How does a small helical protein grip a surface that mixes greasy side chains, polar amides and exposed backbone? It has to cover the hydrophobic patches without crowding them, while supplying partners for the polar groups it takes away from water. Here that surface belongs to the bifunctional adenosylcobinamide kinase/adenosylcobinamide-phosphate guanylyltransferase of an unclassified Roseburia, and the binder is an 83-residue minibinder. All structures and binding outcomes below are predictions from computed models, not measurements.

Target: MIVITGGAYQGKLEVAKNLCKKKNPVIAEGESASQKELEQADIIAHFHLYIKRLMEEGGVPENQVQELIQKNPTVILEITQLGCGVVPMEAFDRSYREKVGRISCQLAETAEAVYLVNCGISKRLK

Starting binder: HPSEEERRRREAIEREYEDIAAFLIEALKKNGVSEKTVEEFAELMRESLERAEKNPSLWEELAAQVSSEDDNELKIQLIVAAN

Computed backbone of the complex, before any changes:
Amino acid sequence: MIVITGGAYQGKLEVAKNLCKKKNPVIAEGESASQKELEQADIIAHFHLYIKRLMEEGGVPENQVQELIQKNPTVILEITQLGCGVVPMEAFDRSYREKVGRISCQLAETAEAVYLVNCGISKRLK
Amino acid sequence: HPSEEERRRREAIEREYEDIAAFLIEALKKNGVSEKTVEEFAELMRESLERAEKNPSLWEELAAQVSSEDDNELKIQLIVAAN
Repeated sequence: MIVITGGAYQGKLEVAKNLCKKKNPVIAEGESASQKELEQADIIAHFHLYIKRLMEEGGVPENQVQELIQKNPTVILEITQLGCGVVPMEAFDRSYREKVGRISCQLAETAEAVYLVNCGISKRLK
Repeated sequence: HPSEEERRRREAIEREYEDIAAFLIEALKKNGVSEKTVEEFAELMRESLERAEKNPSLWEELAAQVSSEDDNELKIQLIVAAN
């Protein structure tokens, strides 16, 4: 799988589309897509919002993310780095930010490629 | 419509951004990130500032990075994990 990360509003989805070799990639929205849609997507947008749903539902988000990647090993993940321009207001928000960071690191370790996007500029880190 | 106060604020944001970039670069070196990856990250930060200085929407993005509390430790860990 491929990880594309960086702050909000930085053109990460365009980087994902350019990496995808399909003319019309299937893009699933992390906030709202069904499990089946996520498993069949070429690109998952806003993966940090999928993690948020998993935390709100309970369970162990790390395990659920790993299962998703096993079922969709070629997926491109668009993940916002939380804490870049956002101040935590609540205990849940801090825990959520830390969970997204931890899962992003776990994904980056196993990813085939990792791209960092900043101010519209992308660099491949792996 | 740059005023002197706006110019001072802009210069302060640029200085703080450069200080953050220097901190992250040194932290990456200390954590054993390869010289090539450190150089690519350094170039990314420098090019981002240059581009943002010429583009108001990108400037807002850069200013947001500077004006908030940022979890630099998680950012460092991500780059280390990728490397």

The starting binder is the current lead until a variant improves on it. Every edit is to the binder.

## Round 1: Position 70

With D70E, does the binder become less sticky toward the target? No, it is predicted to be about equally sticky. Asp70 in helix 4 has no steady partner, whereas the longer glutamate forms a salt bridge with the target's Arg97. Meanwhile the binder's Ser68 loses the target's Gly85, and its Leu78 shifts from Cys105 to Thr5. These exchanges may cancel, and the lead is unchanged.

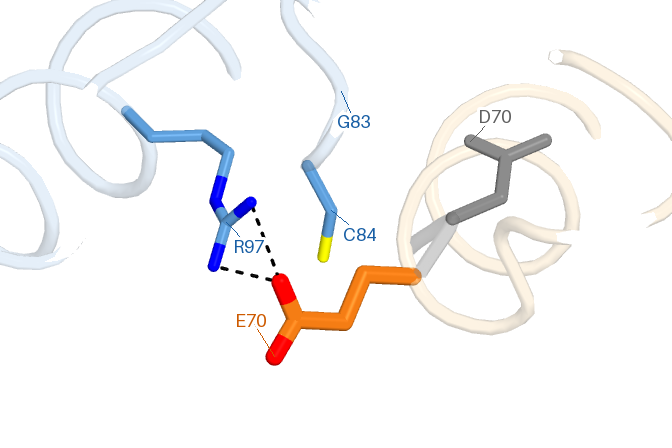
D70E near the target's Gly83, Cys84 and Arg97, with the old side chain gray, the new one orange and target residues blue. Here and below, any dashes link polar atoms that lie close in one sampled model; some don't hold up in repeat predictions, and the text doesn't count them.

## Round 2: Positions 40, 43 and 61

Suppose E40R/E43F/E61K were present. Would this be a poorer binder? Yes, a far poorer one in the prediction, with no reliable bound arrangement. In the lead, Glu40 grazes the target's Lys123 and Arg124, Glu43 pairs with Lys123, and Glu61 hydrogen-bonds to Gln10 and the Cys119 backbone. Charge repulsion and lost polar bonds could both contribute. The edits are dropped.

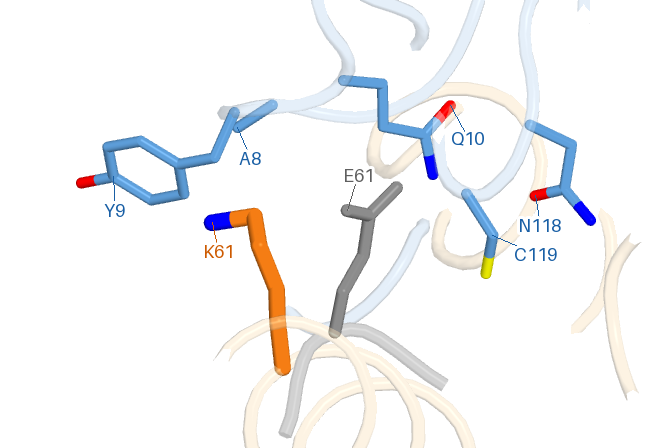
E61K laid onto the earlier design's pose, near the target's Gln10, Asn118 and Cys119.

## Round 3: Positions 61, 70 and 78

If E61A/D70E/L78V were the only difference from the current lead, would binding remain the same? No, predicted binding decreases, so the lead stays. Ala61 reaches the target's Gln10 only through a backbone hydrogen bond, and Glu70 just brushes Leu82. Val78 is too short to pack against the target's Ser104 and Cys105 as leucine does. Since D70E alone is neutral, suspicion falls on the two shortened side chains.

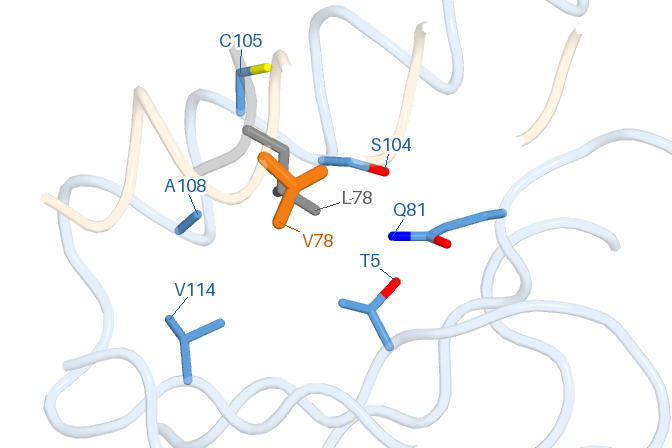
L78V among the target's Thr5, Ser104, Cys105 and Ala108.

## Round 4: Position 40

Does E40S make the binder less sticky? No, the model finds it about as sticky, and the lead stands. Glutamate and serine both merely skim the target's Lys123 and Arg124, so this helix 2 charge seems to contribute little.

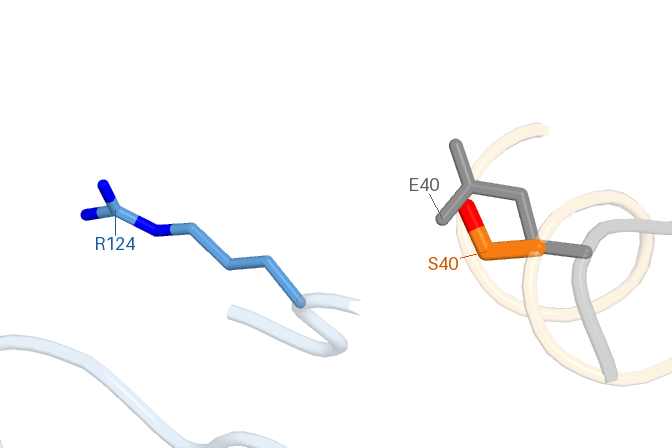
E40S beside the target's Arg124.

## Round 5: Position 82

Would A82Q make a poorer binder? Yes, a much poorer one is predicted, and it is set aside. Ala82, at the end of helix 4, rests against the target's Val114. With glutamine, no dependable complex emerges, which suggests that this snug, nonpolar spot cannot take a longer polar side chain.

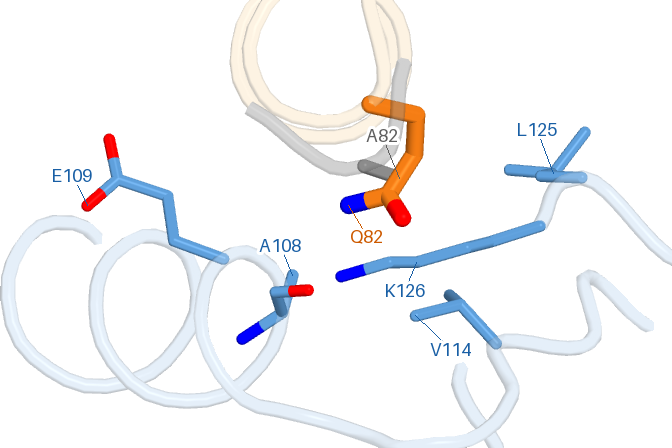
A82Q near the target's Ala108, Val114, Leu125 and Lys126.

## Round 6: Position 51

With R51K as the only change, would binding remain the same? No, computed binding increases, and this becomes the current lead. Arg51 in helix 2 hydrogen-bonds to the backbone of the target's Gly120, while lysine bonds to that of Cys119. Both lie against Ile121. The binder's Ser68 loses its contact with Gly85, but the smaller charged tip may suit this target loop better.

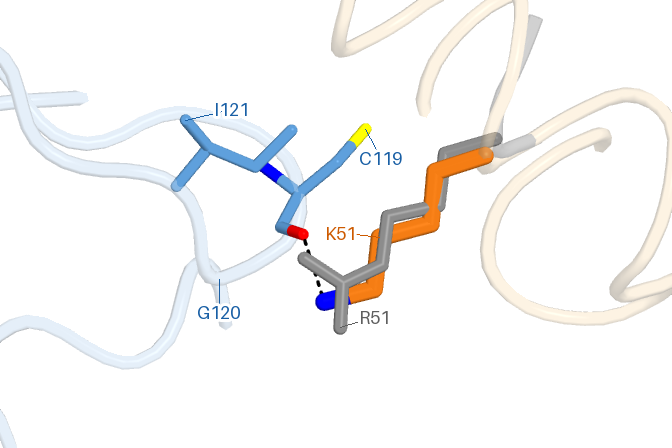
R51K beside the target's Cys119, Gly120 and Ile121.

## Round 7: Positions 65 and 77

With Q65S/Q77M, does the binder become less sticky? Yes, far less by prediction, and neither edit is kept. Gln65 in helix 3 hydrogen-bonds to the target's Asn118, but serine finds no steady partner. Position 77 only grazes the target's Cys105 before and after. The lost bond is the likelier cause, though it is not tested alone.

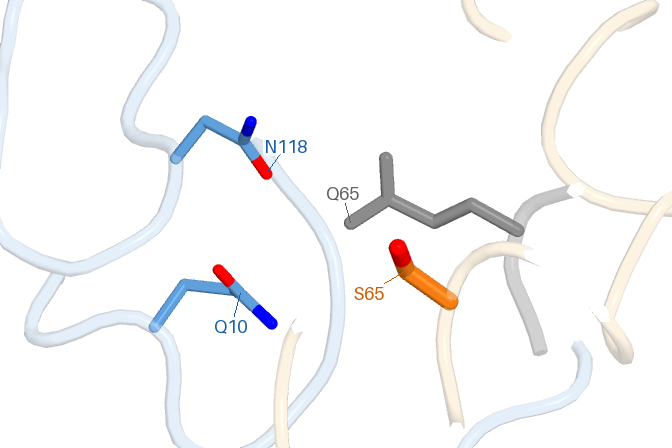
Q65S near the target's Gln10 and Asn118.

## Round 8: Positions 40 and 74

Suppose the binder carried E40A/L74Q. Would it bind more poorly? No, it is predicted to bind better, and both edits enter the lead. Ala40 gives up the packing that Glu40 now makes on the target's Lys123. Leu74 in helix 4 hardly reaches the target, whereas glutamine hydrogen-bonds to the Arg97 backbone. An amide suits exposed backbone, but the credit belongs to the pair.

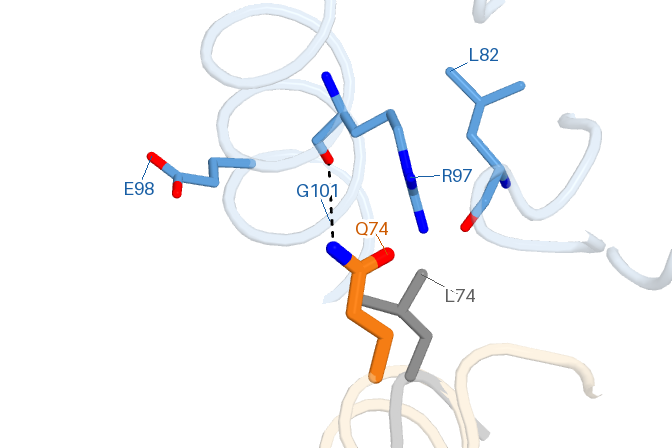
L74Q near the target's Leu82, Arg97 and Gly101.

## Round 9: Positions 48 and 58

If S48Y/L58W were the only difference, would binding hold steady? No, it falls sharply in the model, which cannot place the binder reliably. In the lead, Ser48 hydrogen-bonds to the side chain and backbone of the target's Asn118, and both Ser48 and Leu58 nestle against Cys119. Aromatic rings probably crowd this close fit. The lead stays.

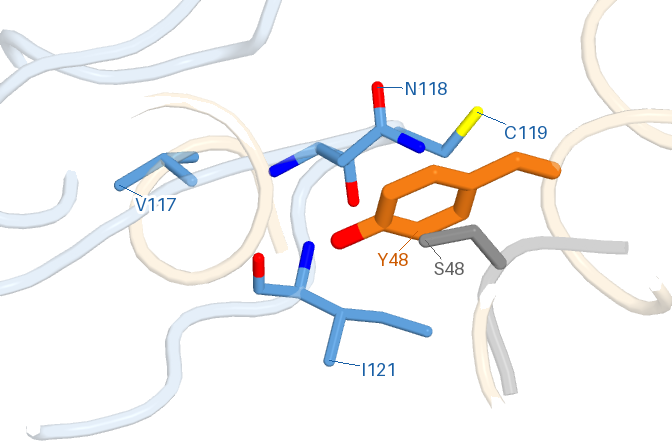
S48Y laid onto the earlier design's pose, near the target's Asn118, Cys119 and Ile121.

## Round 10: Position 71

Does D71F leave the binder less sticky? No, its predicted grip is about the same, and the edit is not adopted. Asp71 in helix 4 touches the target's Gly83 and forms a salt bridge with Arg97. Phenylalanine instead spreads over Gly7, Gln81, Gly83 and Cys84, while the binder's Gln74 loses its bond to Arg97. New packing appears to balance lost polar contacts.

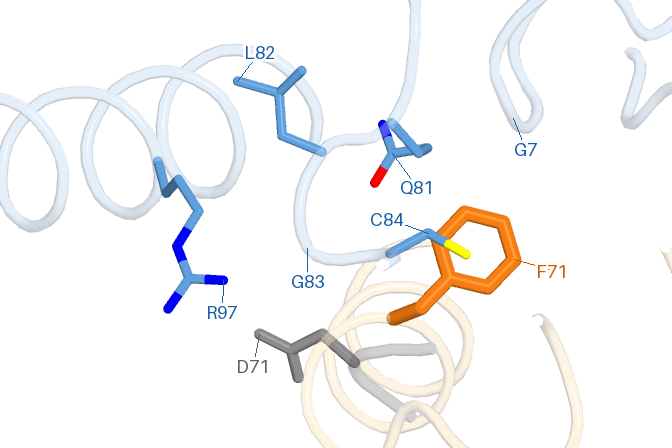
D71F among the target's Gly7, Gln81, Gly83, Cys84 and Arg97.

## Round 11: Positions 43, 64 and 71

Would E43D/A64R/D71F give a poorer binder? No, a better one is predicted, and all three edits are carried forward. Asp43 loses glutamate's salt bridge to the target's Lys123. Arg64 brushes Cys84 and Gly85, where alanine makes no steady contact, and Phe71 again trades the Arg97 bridge for packing on Gly7, Gln81 and Cys84. Because D71F alone is neutral, the gain seems to need at least one companion edit, though the contacts do not show why.

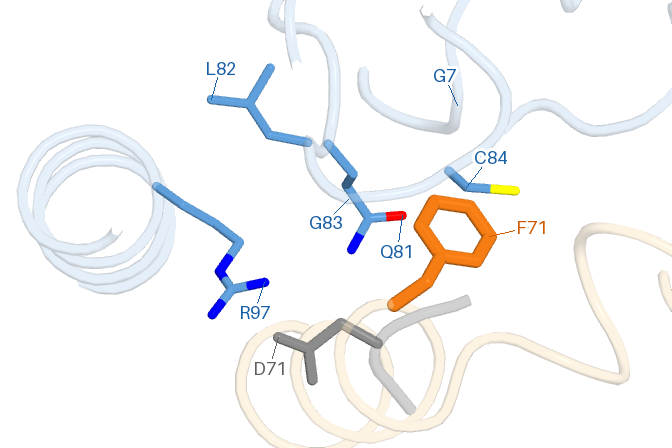
D71F near the target's Gly7, Gln81, Cys84 and Arg97.

## Round 12: Positions 43, 44 and 47

With D43L/L44D/E47D, would binding remain the same? No, predicted binding drops steeply, leaving no trustworthy complex, and the lead is retained. Asp43 is peripheral, but Leu44 sits among the target's Leu116, Asn118, Ile121 and Lys123, and Glu47 lies on Ile121 while pairing with Lys123. Burying a charge at 44 is probably costly, and a shorter acid at 47 may lose its reach.

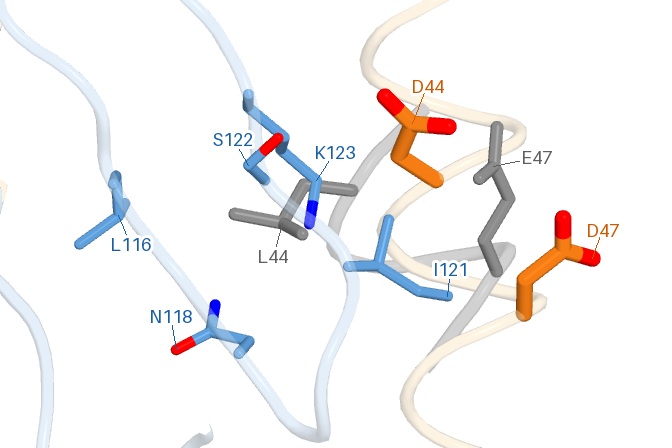
L44D and E47D near the target's Leu116, Asn118, Ile121 and Lys123.

## Round 13: Positions 48 and 77

With S48A/Q77D, is the binder less sticky? Yes, much less in the calculation, so the edits are discarded. Ala48 fits against the target's Asn118 and Cys119 but lacks the hydroxyl that bonds to Asn118. Asp77, like glutamine, only skims the target's Cys105. The missing hydroxyl is a plausible cause, although the new charge could also matter.

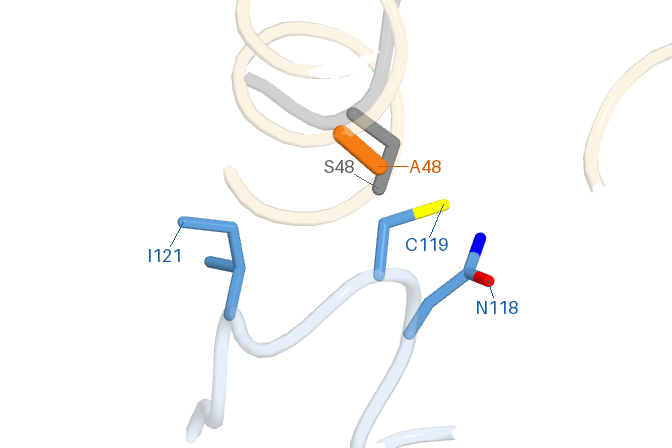
S48A beside the target's Asn118, Cys119 and Ile121.

## Round 14: Positions 17, 61 and 81

Suppose Y17F/E61D/A81I were present. Would the binder be poorer? Yes, far poorer as modelled, and the lead stands. Phe17 in helix 1 loses tyrosine's faint contact with the target's Asn118, and Asp61 loses glutamate's hydrogen bond to Gln10. Ile81 extends alanine's contact with Cys105 to Ala108 and Glu109, yet the binder's Thr37 and Glu47 come away from the target's Leu125 and Ile121. Extra bulk in helix 4 may be unseating helix 2.

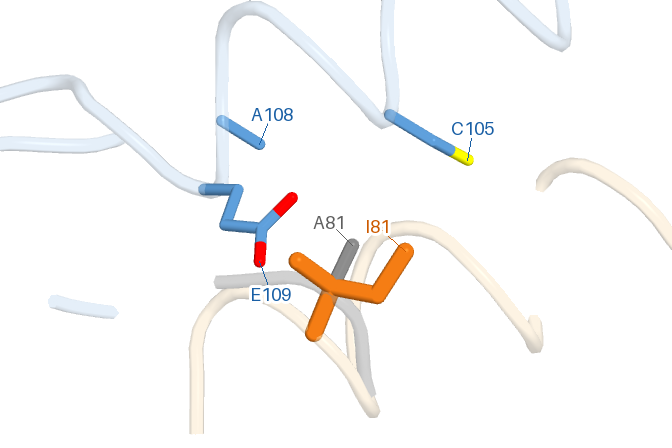
A81I against the target's Cys105, Ala108 and Glu109.

## Round 15: Positions 61, 71 and 82

If only E61D/F71Q/A82W differed from the current lead, would binding be unchanged? No, it is predicted to fall greatly, with no credible docking, and the variant is dropped. The edits alter Glu61, which bonds to the target's Gln10, Phe71, which covers Gly7, Gln81 and Cys84, and Ala82, which touches Val114. Tryptophan likely overfills a spot that does not tolerate glutamine, though all three may contribute.

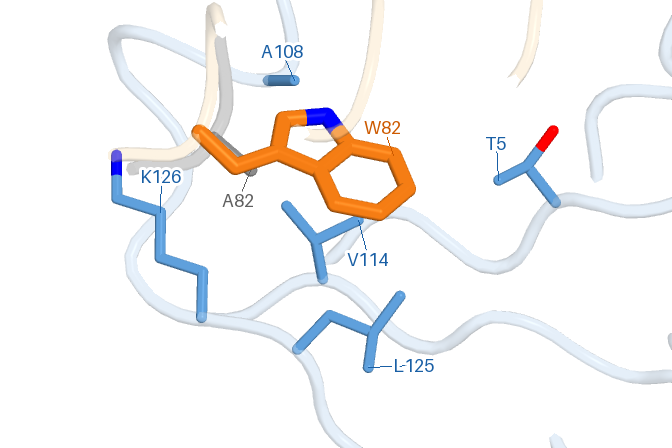
A82W near the target's Thr5, Val114, Leu125 and Lys126.

## Round 16: Positions 65 and 78

Does Q65T/L78I make the binder less sticky? Yes, the predicted loss is large, and the lead remains. Thr65 approaches the target's Asn118 without glutamine's hydrogen bond. Ile78 keeps leucine's contact with Ser104 but exchanges Thr5 for Gln81. As in rounds 3 and 7, shortening 65 or branching 78 near its backbone accompanies a setback, but their effects cannot be separated here.

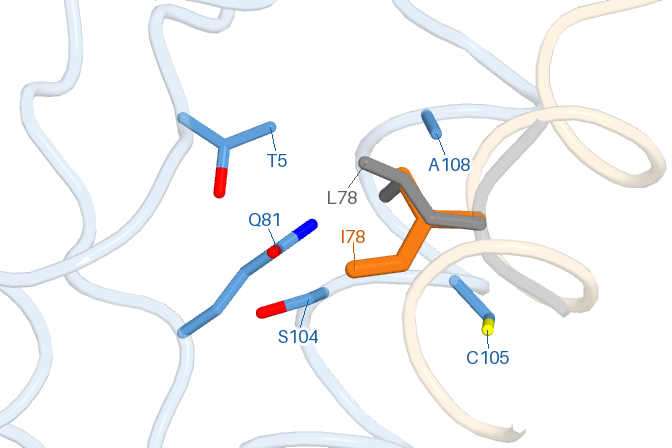
L78I among the target's Thr5, Gln81 and Ser104.

## Round 17: Positions 17, 68 and 75

Would a binder with Y17W/S68D/K75T be poorer? No, it is computed to be better and becomes the current lead. Trp17, like tyrosine, just grazes the target's Asn118. In the binder's loop, Ser68 bonds to the target's Gly83 backbone, whereas aspartate rests on Gly83 and bonds to the Cys84 backbone. Thr75 replaces lysine's packing on Leu116 with a hydrogen bond to Gln81, which the binder's Gln74 now touches too. Together the edits appear to fit this target loop more closely.

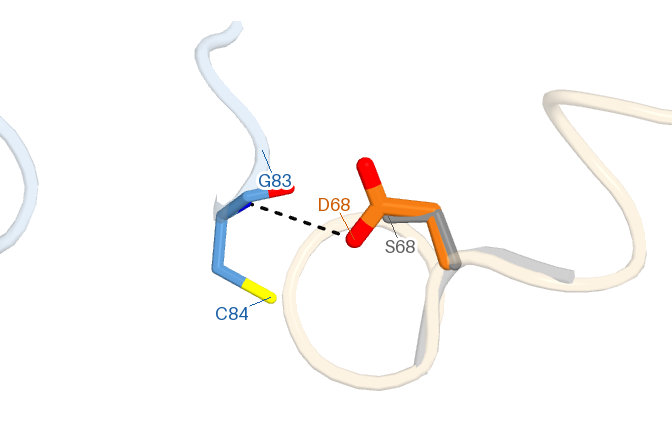
S68D beside the target's Gly83 and Cys84.

## Round 18: Positions 17, 43 and 81

With W17P/D43Y/A81V, would binding stay the same? No, a large decrease is predicted, and the edits are left behind. Pro17 loses the faint contact with the target's Asn118 and may distort helix 1. Tyr43 leans on Lys123 more than aspartate does, but the binder's Glu47 loses its salt bridge there. Val81 still meets the target's Cys105, while the binder's Thr37 leaves Leu125, echoing the other enlargement of position 81.

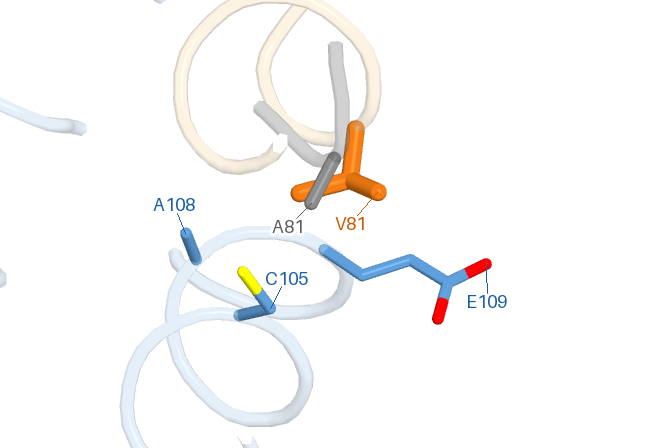
A81V near the target's Cys105, Ala108 and Glu109.

## Round 19: Position 75

With T75L, does the binder become less sticky? Yes, less sticky by prediction, so threonine stays. Leucine reaches the target's Leu116 but cannot hydrogen-bond to Gln81. The binder's Phe71 also loses its backbone bond to Gln81, and Gln74 loses both its packing there and its bond to the Gly101 backbone. The small hydroxyl side chain seems to support a local network worth more than the hydrophobic contact.

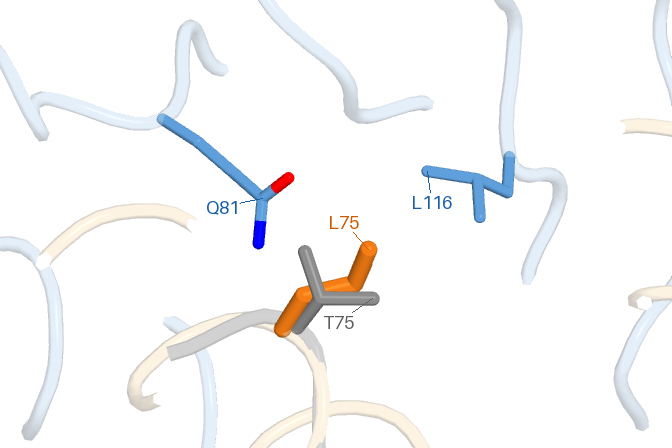
T75L near the target's Gln81 and Leu116.

## What the target asks of a binder

The best design is the round 17 lead, carrying Y17W/E40A/E43D/R51K/A64R/S68D/D71F/L74Q/K75T. It has a confidently modelled interface and is predicted to bind far better than the start.

Final binder: HPSEEERRRREAIEREWEDIAAFLIEALKKNGVSEKTVEAFADLMRESLEKAEKNPSLWEELARQVSDEDFNEQTIQLIVAAN

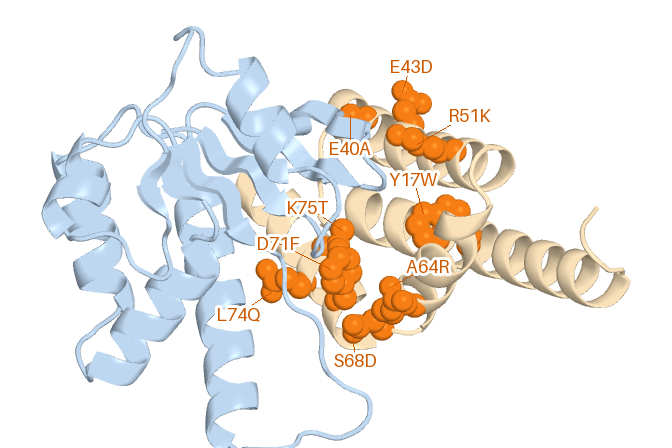
The whole final complex, with the target pale blue, the binder pale orange and side chains that differ from the start as orange spheres.

Along the target's stretch from Leu116 to Leu125, the predictions favor hydrophobic packing edged with well-placed polar groups. The binder's Phe41, Leu44 and Leu58 supply the packing, with Thr37 and Glu47 holding the margins. Its Ser48 and Gln65 hydrogen-bond to the target's Asn118, Lys51 to the Cys119 backbone, and Glu61 to nearby Gln10.

Around the target's Gln81 to Cys84, the predictions favor the binder's Asp68, Phe71, Gln74 and Thr75 as a group, combining an aromatic face with hydrogen-bonding partners. Further along helix 4, they favor leucine at 78 and alanine at 81 and 82, against the target's Ser104, Cys105 and Val114.

The clearest things to avoid, each tested alone, are glutamine at binder position 82 and leucine at 75. Combined edits also argue against charge at 44, shorter side chains at 61 and 65, bulk or a missing hydroxyl at 48, and valine or isoleucine at 78 or 81. Extra contacts alone are a poor guide, since the predictions favor side chains that fit while leaving the neighboring hydrogen bonds intact.